An antibody Fv against bacterial ribosomal protein uS17

The starting design is an antibody Fv that sits across a set of strands and a neighbouring loop of uS17, a protein of the bacterial small ribosomal subunit. All structures and binding effects described here are computed predictions rather than measurements.

Target sequence: MSEEVSNTTTAPERERNLRKTRVGEVVSSAMDKTIVVRTVTRVPHPKFGKITKMVKKFYVHDEKNEAKVGDRVSIAETRPLSRLKRWRLVEILKH

Starting design: VH: QITLKESGPTLVKPTQTLTLTCTFSGFSLSTGDIFLSWIRQPPGKALEWLASIGSDDGEYNNPSLKSRLTVTKDTSKNQVVLTMTNMDPVDTATYYCAREIRVGGSLLVVDVWGQGTLVTVSS VL: DIQMTQSPSSLSTSVGDRVTITCRASQGIIDFLAWYQQKPGKAPKLLIYAADTLESGVASRFSGSGSGTDFTFTISSLQPEDVATYFCQQNFNELHTFGQGTKLEIK

This is the structural model for those sequences.
Amino acid sequence: MSEEVSNTTTAPERERNLRKTRVGEVVSSAMDKTIVVRTVTRVPHPKFGKITKMVKKFYVHDEKNEAKVGDRVSIAETRPLSRLKRWRLVEILKH
Amino acid sequence: QITLKESGPTLVKPTQTLTLTCTFSGFSLSTGDIFLSWIRQPPGKALEWLASIGSDDGEYNNPSLKSRLTVTKDTSKNQVVLTMTNMDPVDTATYYCAREIRVGGSLLVVDVWGQGTLVTVSS
Amino acid sequence: DIQMTQSPSSLSTSVGDRVTITCRASQGIIDFLAWYQQKPGKAPKLLIYAADTLESGVASRFSGSGSGTDFTFTISSLQPEDVATYFCQQNFNELHTFGQGTKLEIK
Repeated sequence: MSEEVSNTTTAPERERNLRKTRVGEVVSSAMDKTIVVRTVTRVPHPKFGKITKMVKKFYVHDEKNEAKVGDRVSIAETRPLSRLKRWRLVEILKH
Repeated sequence: QITLKESGPTLVKPTQTLTLTCTFSGFSLSTGDIFLSWIRQPPGKALEWLASIGSDDGEYNNPSLKSRLTVTKDTSKNQVVLTMTNMDPVDTATYYCAREIRVGGSLLVVDVWGQGTLVTVSS
Repeated sequence: DIQMTQSPSSLSTSVGDRVTITCRASQGIIDFLAWYQQKPGKAPKLLIYAADTLESGVASRFSGSGSGTDFTFTISSLQPEDVATYFCQQNFNELHTFGQGTKLEIK
């Protein structure tokens, strides 16, 4: 379920976008309050120009343990919670 | 080009405090993508991560060692110092200073190791 | 905690032979596994990370595969300079647990 954006927010929307955000798929929820999210980005190959797939995996804090494997989620950078966990679950976009 | 070197005593008596220094070159700890880690290997046993320090104020230590570990850094000297209290003969090991780098999102890997220093704790 | 079990613990084989070492995690770790080489009297050296990605400057005879709990490290044709202890490491949680190692020798 997506949350409606309030028209009365006090913070500029551009300020929210200063934190890096990503969208990806949950590939692990085995750890308490932690999910692993896979992102796929298509980028040109540096030598040949062909489009290639860049895959990254992020450790994401899920305070309520609400995300499940296969969910599509939005995540954002946060203050470090550990060496690995530096992202936080923003929203489950699709179950 | 990237080097790490451990220095400190090679013999420590039980109950004493061990202090090891890692002097590094070829990189800095000013980015959130690099950590300096202490890892040890007791004779004939598996490697064990002890603690890490990076650019932030976070404490990253192995919880099994309770509060025996302190890691500090001096970025002006490119040095990191491990302090481990109440040494015991079971802590006899080769102690390594190592660099961890972030790759592929959140993943950290140890990409460069120091030569290590054997610390013997004799009863 | 995640235990890493390597097999075999030691291996003696001939130059030119294919070498296979396995590593099993006590729980799923996706592909968050690294392989290291430690030659006698030397510091460890990273060979492979993310299960199958060869570190820069590492010879192509080294390779890795696997995901989940079962992982394989392969030397396609053993060279004399490959005498070493090889160990895996899970990079899935903060402890970064290491396997106990496999000592590789030449017959």

Binder residues carry H: or L: for the heavy or light chain, and target residues have no prefix. Numbering is sequential along each chain and follows no antibody scheme.

On the target loop, Arg83 lies among H:Phe35, H:Trp49, H:Tyr60 and H:Leu108 and forms salt bridges with H:Glu100 and L:Glu94, while Arg86 pairs with H:Asp56. On the strands, H:Ser106 of CDR-H3 bonds backbone to backbone with Lys57, and the light chain covers Ser28, Val36, Lys57, Tyr59 and nearby Met31. This design is the first template, meaning the best design so far, from which each variant is made.

1. H:Ile101→Leu changes a CDR-H3 residue that has no steady contact with the target. Predicted binding is greatly reduced, and the Fv can no longer be placed reliably. The contacts do not explain this, although the β-branched isoleucine may help hold the loop in shape.

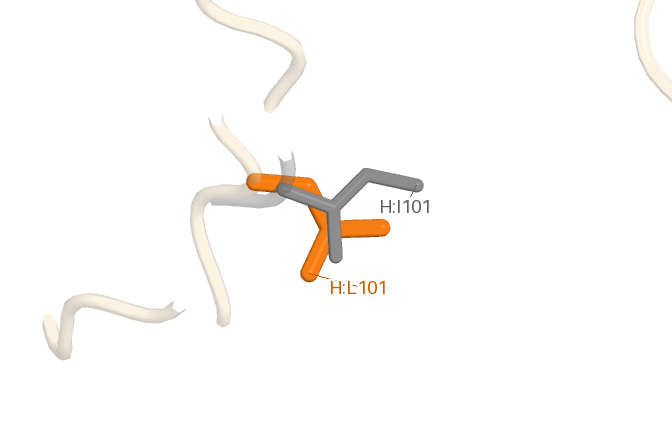
H:Ile101→Leu, with the old side chain gray and the new one orange; target residues, blue in the close-ups, are too distant to appear here. Only one of the repeated predictions is pictured each time, with dashes for its possible hydrogen bonds; the discussion ignores those that don't recur across predictions.

2. H:Gly32→Lys and H:Glu100→Lys replace a CDR-H1 glycine that grazes Arg86 and the CDR-H3 salt-bridge partner of Arg83. The pair is predicted to be severely damaging. No dependable binding mode emerges. Reversing the charge beside Arg83 is the likeliest cause, but neither lysine is tested alone.

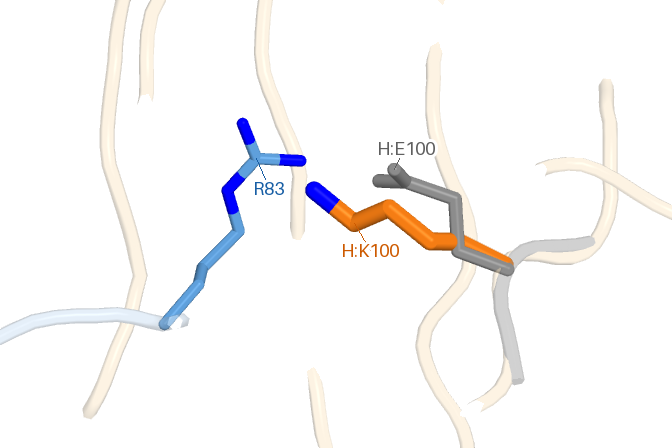
H:Glu100→Lys beside Arg83, with the variant laid onto the template's pose.

3. H:Ser52→Phe alters a CDR-H2 serine that lies against Arg83 and hydrogen-bonds to it. The modelled interaction gets weaker. The ring still meets Arg83, but H:Tyr60 loses its packing against Ser82 and Arg83, and Arg86 trades H:Asp56 for H:Asp33. The added bulk probably crowds the pocket.

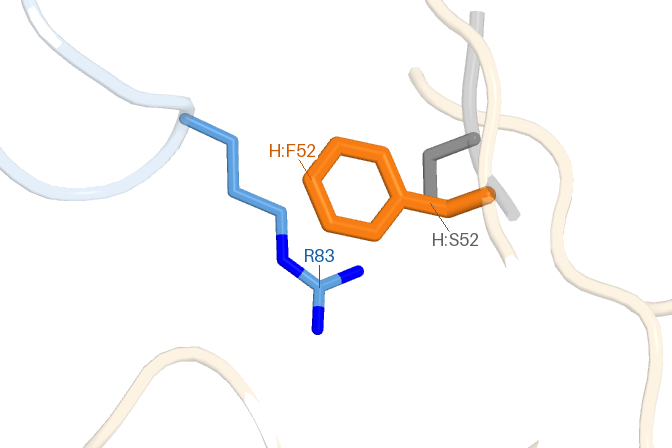
H:Ser52→Phe next to Arg83.

4. L:His96→Pro changes a CDR-L3 residue in marginal contact with Arg83 and Leu84. Predicted binding is improved, and this variant becomes the template. Proline only brushes Arg83; elsewhere H:Asp56 gains contact with Pro80, H:Ser52 lets go of Arg83, and L:Glu94 stops packing against that arginine. These shifts offer no clear explanation, though proline may restrain CDR-L3 in a useful conformation.

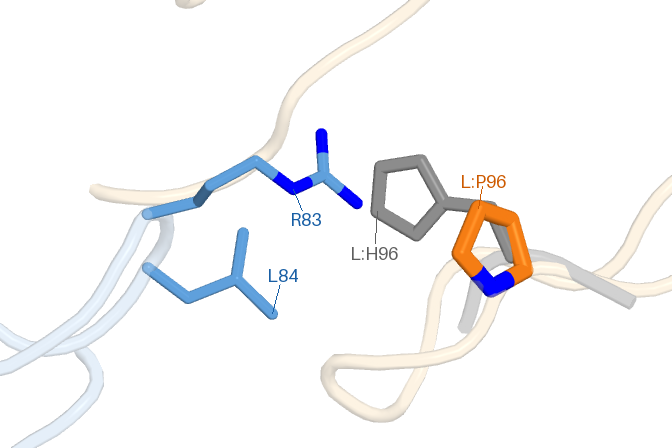
L:His96→Pro near Arg83 and Leu84.

5. H:Gly104→Arg and L:Asp31→Ser both concern Lys57, which the glycine holds through a backbone hydrogen bond and the aspartate through a salt bridge. The variant is inferior by the score. Arginine keeps the backbone bond, while serine offers Lys57 a neutral hydrogen bond. Losing an acid and adding a base could each be unfavourable on this positively charged surface.

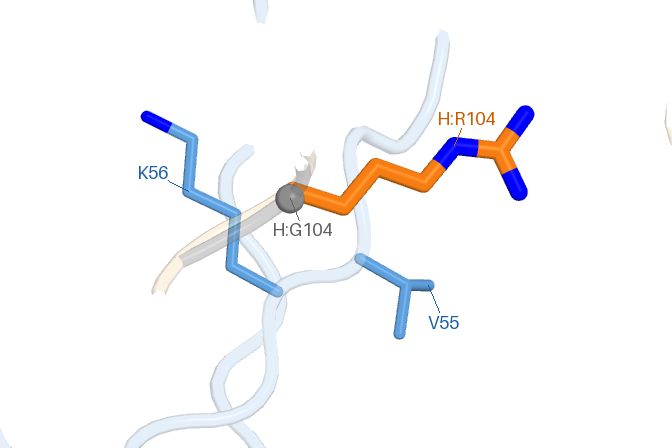
H:Gly104→Arg alongside Val55 and Lys56.

6. H:Arg102→Phe removes a CDR-H3 arginine that bonds to the Arg83 backbone but sits close to the like-charged Arg86. The substitution is predicted to be tolerated, without gain, and is not kept. The ring rests on Arg86, CDR-L3 adds contacts with Arg83, and H:Ser106 loses its bond to the Leu84 backbone. New packing and relief from repulsion may offset the lost hydrogen bonds.

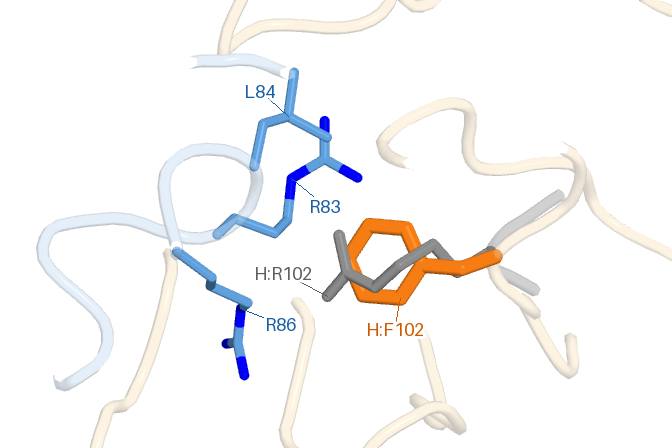
H:Arg102→Phe with Arg83, Leu84 and Arg86.

7. L:Glu94→Asn shortens and neutralises a side chain that lies against Ser82 and Leu84, hydrogen-bonding to Ser82 and to the backbone of Arg83 and Leu84. The modelled interaction becomes much weaker. Asparagine retains only the bond to Ser82, which suggests that gripping this loop takes glutamate's reach, its charge, or both.

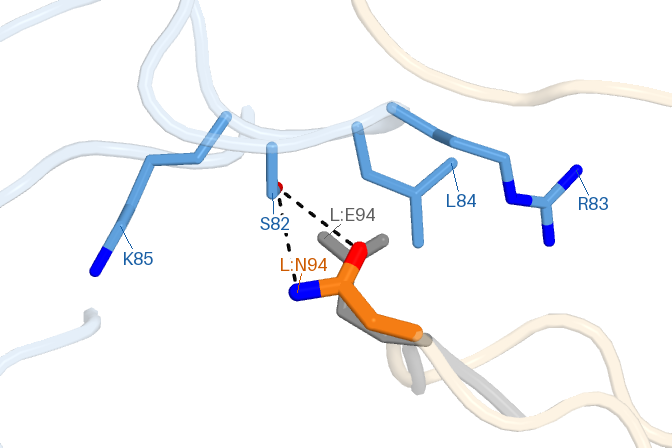
L:Glu94→Asn at the loop from Ser82 to Lys85.

8. H:Gly104→Ala and H:Leu108→Ile modify a backbone partner of Lys57 and a residue nestled against Arg83 and Leu84. Predicted binding is essentially unchanged, so the template stays. Both new residues keep those contacts, while H:Arg102 gains packing with Arg86 and the bond from H:Ser106 to Leu84 drops out. Modest nonpolar changes appear to fit at both sites.

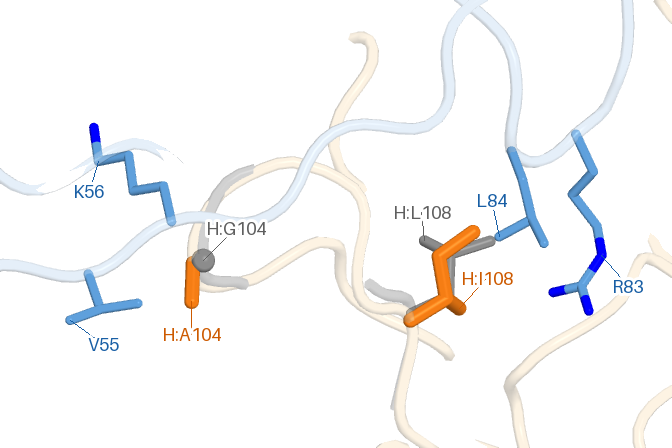
H:Leu108→Ile and H:Gly104→Ala with Val55, Lys56, Arg83 and Leu84.

9. H:Ser106→Leu replaces the serine that pairs with the Lys57 backbone, touches Phe58 and Tyr59, and bonds to the backbone of Tyr59 and Leu84. This variant is far inferior by the score. Leucine leans on Lys57 and Phe58 but makes none of those hydrogen bonds, and H:Tyr60, H:Arg102 and H:Gly104 lose theirs too. A larger side chain with no hydroxyl probably pries CDR-H3 away from the strand.

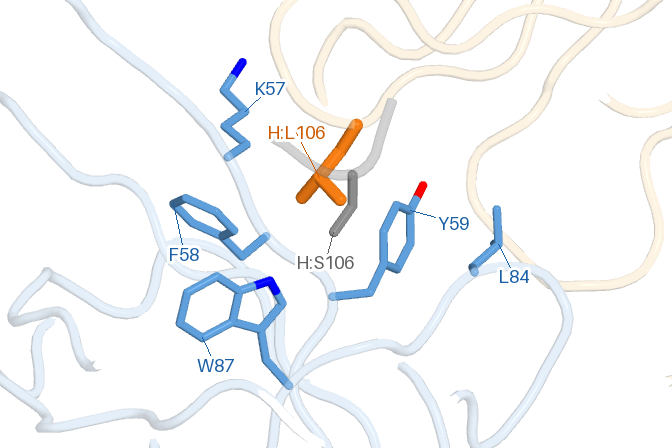
H:Ser106→Leu among Lys57, Phe58, Tyr59, Leu84 and Trp87.

10. H:Gly32→Asp and H:Phe35→Leu change CDR-H1 where it skims Arg86 and presses on Arg83. The modelled interaction holds about level, and neither is carried forward. Aspartate forms a salt bridge with Arg86 and leucine maintains contact with Arg83, but H:Tyr60 loses its bond to Arg86 and H:Ser106 its bond to Leu84. The gains and losses may simply cancel.

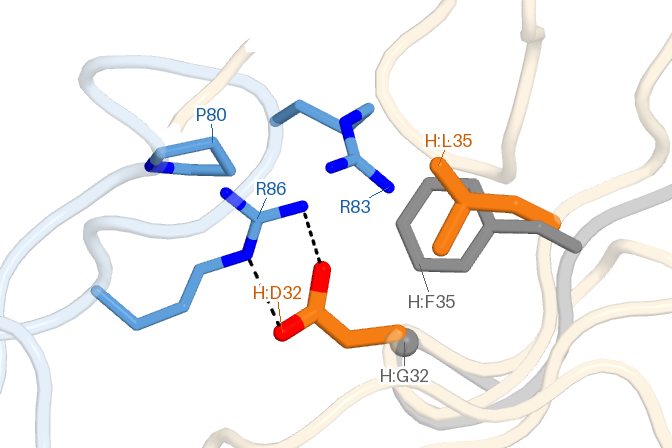
H:Gly32→Asp and H:Phe35→Leu near Pro80, Arg83 and Arg86.

11. H:Gly104→Tyr and H:Gly105→Glu replace adjacent glycines, the first bonded to the Lys57 backbone and the second lightly touching Lys56 through Phe58. Together they are predicted to be damaging. Glutamate pairs with Lys56 and contacts Phe58, but tyrosine gives up the backbone bond, and H:Asp56 and H:Tyr60 lose their polar links to Arg86. The loop may be unable to accept both side chains without shifting the heavy chain.

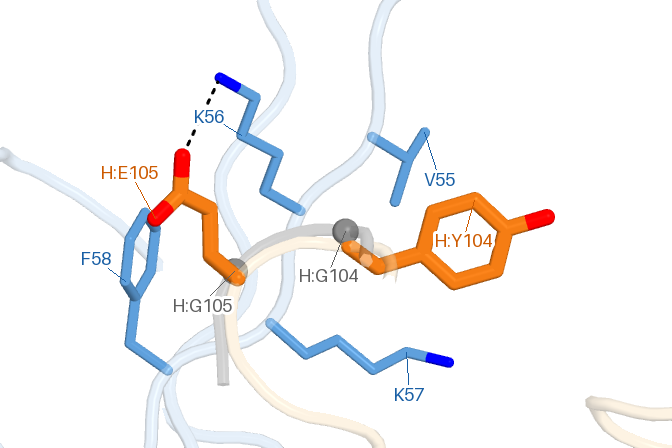
H:Gly104→Tyr and H:Gly105→Glu along the strand from Val55 to Phe58.

12. H:Leu108→Glu puts an acid in place of the leucine lying against Arg83 and Leu84. Predicted binding is sharply reduced, and the complex has no reliable arrangement. Although an arginine is close by, this site seems to need nonpolar packing, as the tolerated isoleucine also suggests. Burying a carboxylate here is probably costly.

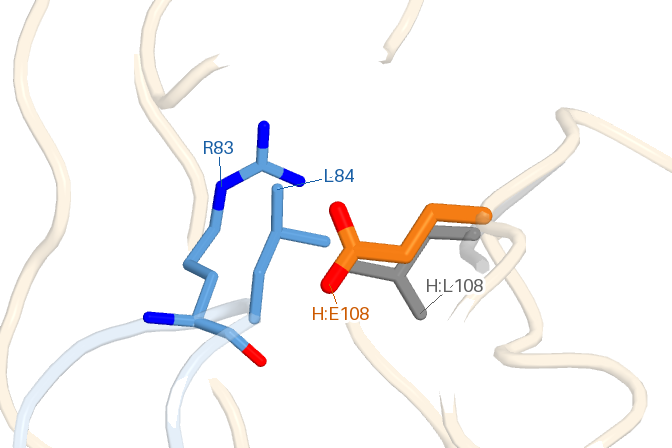
H:Leu108→Glu with Arg83 and Leu84, superimposed on the template's pose.

13. L:Glu94→Arg reverses the charge of the residue that holds Ser82 and the backbone of Arg83 and Leu84. The modelled interaction gets far weaker, leaving the position of the Fv uncertain. Arginine has length but cannot accept hydrogen bonds as a carboxylate does, and the basic loop is likely to repel it.

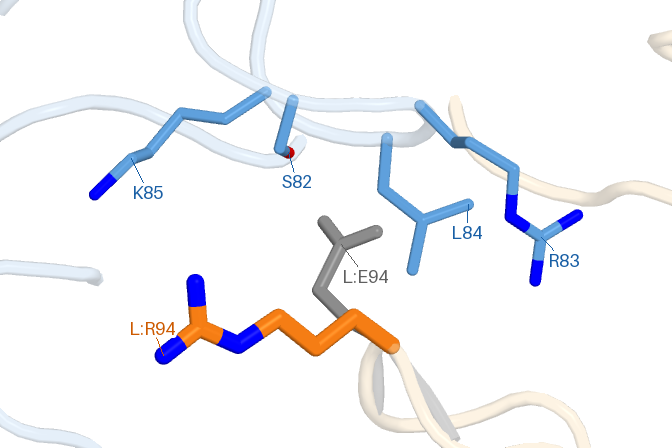
L:Glu94→Arg beside Ser82 through Lys85, overlaid on the template's pose.

14. H:Gly104→Leu and L:Asn93→Thr change the glycine bonded to Lys57 and a CDR-L3 residue on the fringe of Met31, Tyr59 and Leu84. The combination is predicted to be advantageous, and both join L:Pro96 in the template. Leucine preserves the backbone bond and threonine remains peripheral. H:Arg102 gains packing with Arg86, while H:Asp56 leaves Pro80 and H:Tyr60 loses its bond to Arg86. The contacts give no obvious reason for the gain, and neither substitution can be credited alone.

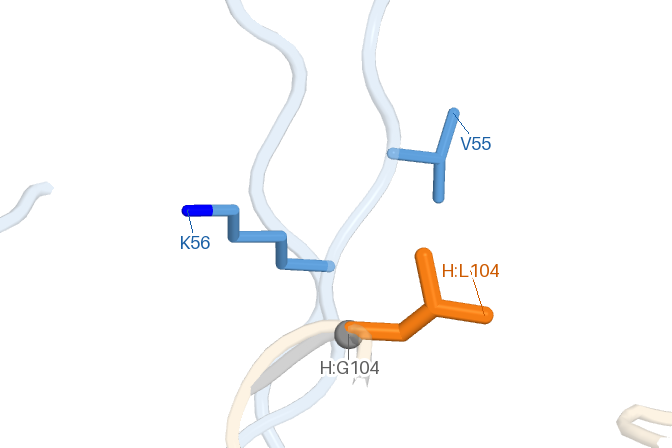
H:Gly104→Leu next to Val55 and Lys56.

15. H:Phe35→Leu and L:Ile30→Leu alter a wall of the Arg83 pocket and a CDR-L1 contact with Val36 and Lys57. Predicted binding is about the same, and the template stands. H:Leu35 now scarcely reaches Arg83, while L:Leu30 lies on Ser28 and Val36. New contacts from L:Asn91 and L:Glu94 to Arg83 may make up for the missing ring.

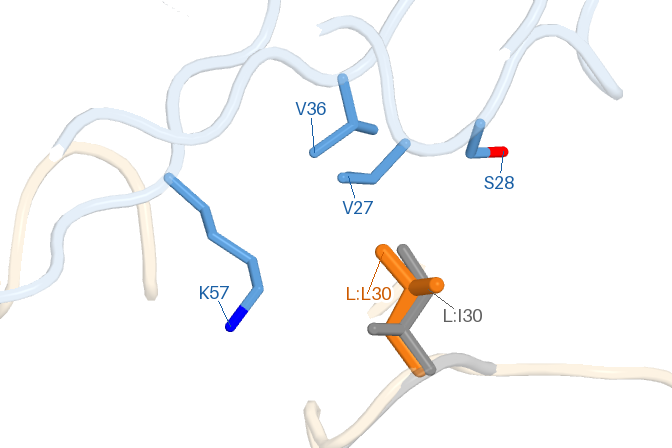
L:Ile30→Leu with Val27, Ser28, Val36 and Lys57.

16. H:Ser106→Thr and L:Thr93→Glu change the serine bonded to Lys57, Tyr59 and Leu84 and a threonine that just reaches the latter two. By the score, the variant is inferior. H:Thr106 keeps the bonds to Lys57 and Tyr59 but loses the Tyr59 packing and the Leu84 bond, while L:Glu93 stays marginal. Tolerated variants also lack that Leu84 bond, so an awkward fit of the extra methyl group, or the new acid, seems a likelier cause.

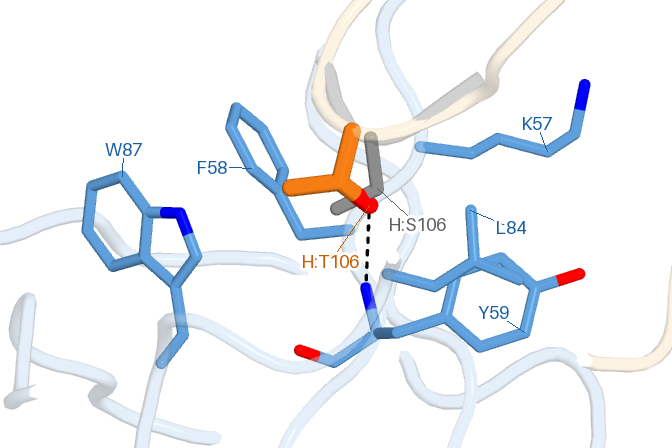
H:Ser106→Thr among Lys57, Phe58, Tyr59, Leu84 and Trp87.

The best design is variant 14, which carries L:His96→Pro, H:Gly104→Leu and L:Asn93→Thr. It is far superior to the starting design by the score, and its interface is predicted with moderate confidence.

Final design: VH: QITLKESGPTLVKPTQTLTLTCTFSGFSLSTGDIFLSWIRQPPGKALEWLASIGSDDGEYNNPSLKSRLTVTKDTSKNQVVLTMTNMDPVDTATYYCAREIRVLGSLLVVDVWGQGTLVTVSS VL: DIQMTQSPSSLSTSVGDRVTITCRASQGIIDFLAWYQQKPGKAPKLLIYAADTLESGVASRFSGSGSGTDFTFTISSLQPEDVATYFCQQNFTELPTFGQGTKLEIK

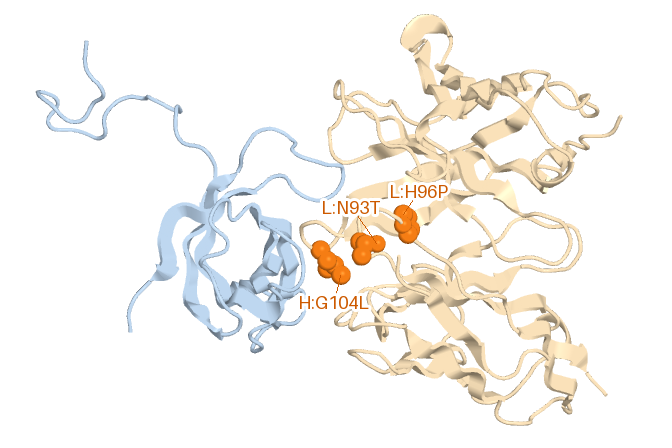
The final complex, with uS17 pale blue, the Fv pale orange and the side chains that differ from the start as orange spheres.

Against uS17, the predictions favor a binder that grips both the basic Arg83 loop and the strand around Lys57. At the loop, they favor glutamate at L:94 for backbone hydrogen bonds, probably an acid at H:100 for Arg83, and a nonpolar residue such as leucine or isoleucine at H:108. H:Trp49 and H:Tyr60 line this pocket but are not varied. At the strand, they favor a small serine at H:106, an H:104 residue that preserves backbone pairing, and possibly an acid at L:31. Residues with little direct contact also matter: isoleucine is preferred at H:101, proline at L:96, and threonine at L:93 in combination with leucine at H:104. There is some latitude at H:35, H:102 and L:30. The predictions argue against bulk at H:52 or H:106, an acid at H:108, and swapping the loop's acidic partners for bases, and they show no net benefit from extra salt bridges gained as existing hydrogen bonds are lost.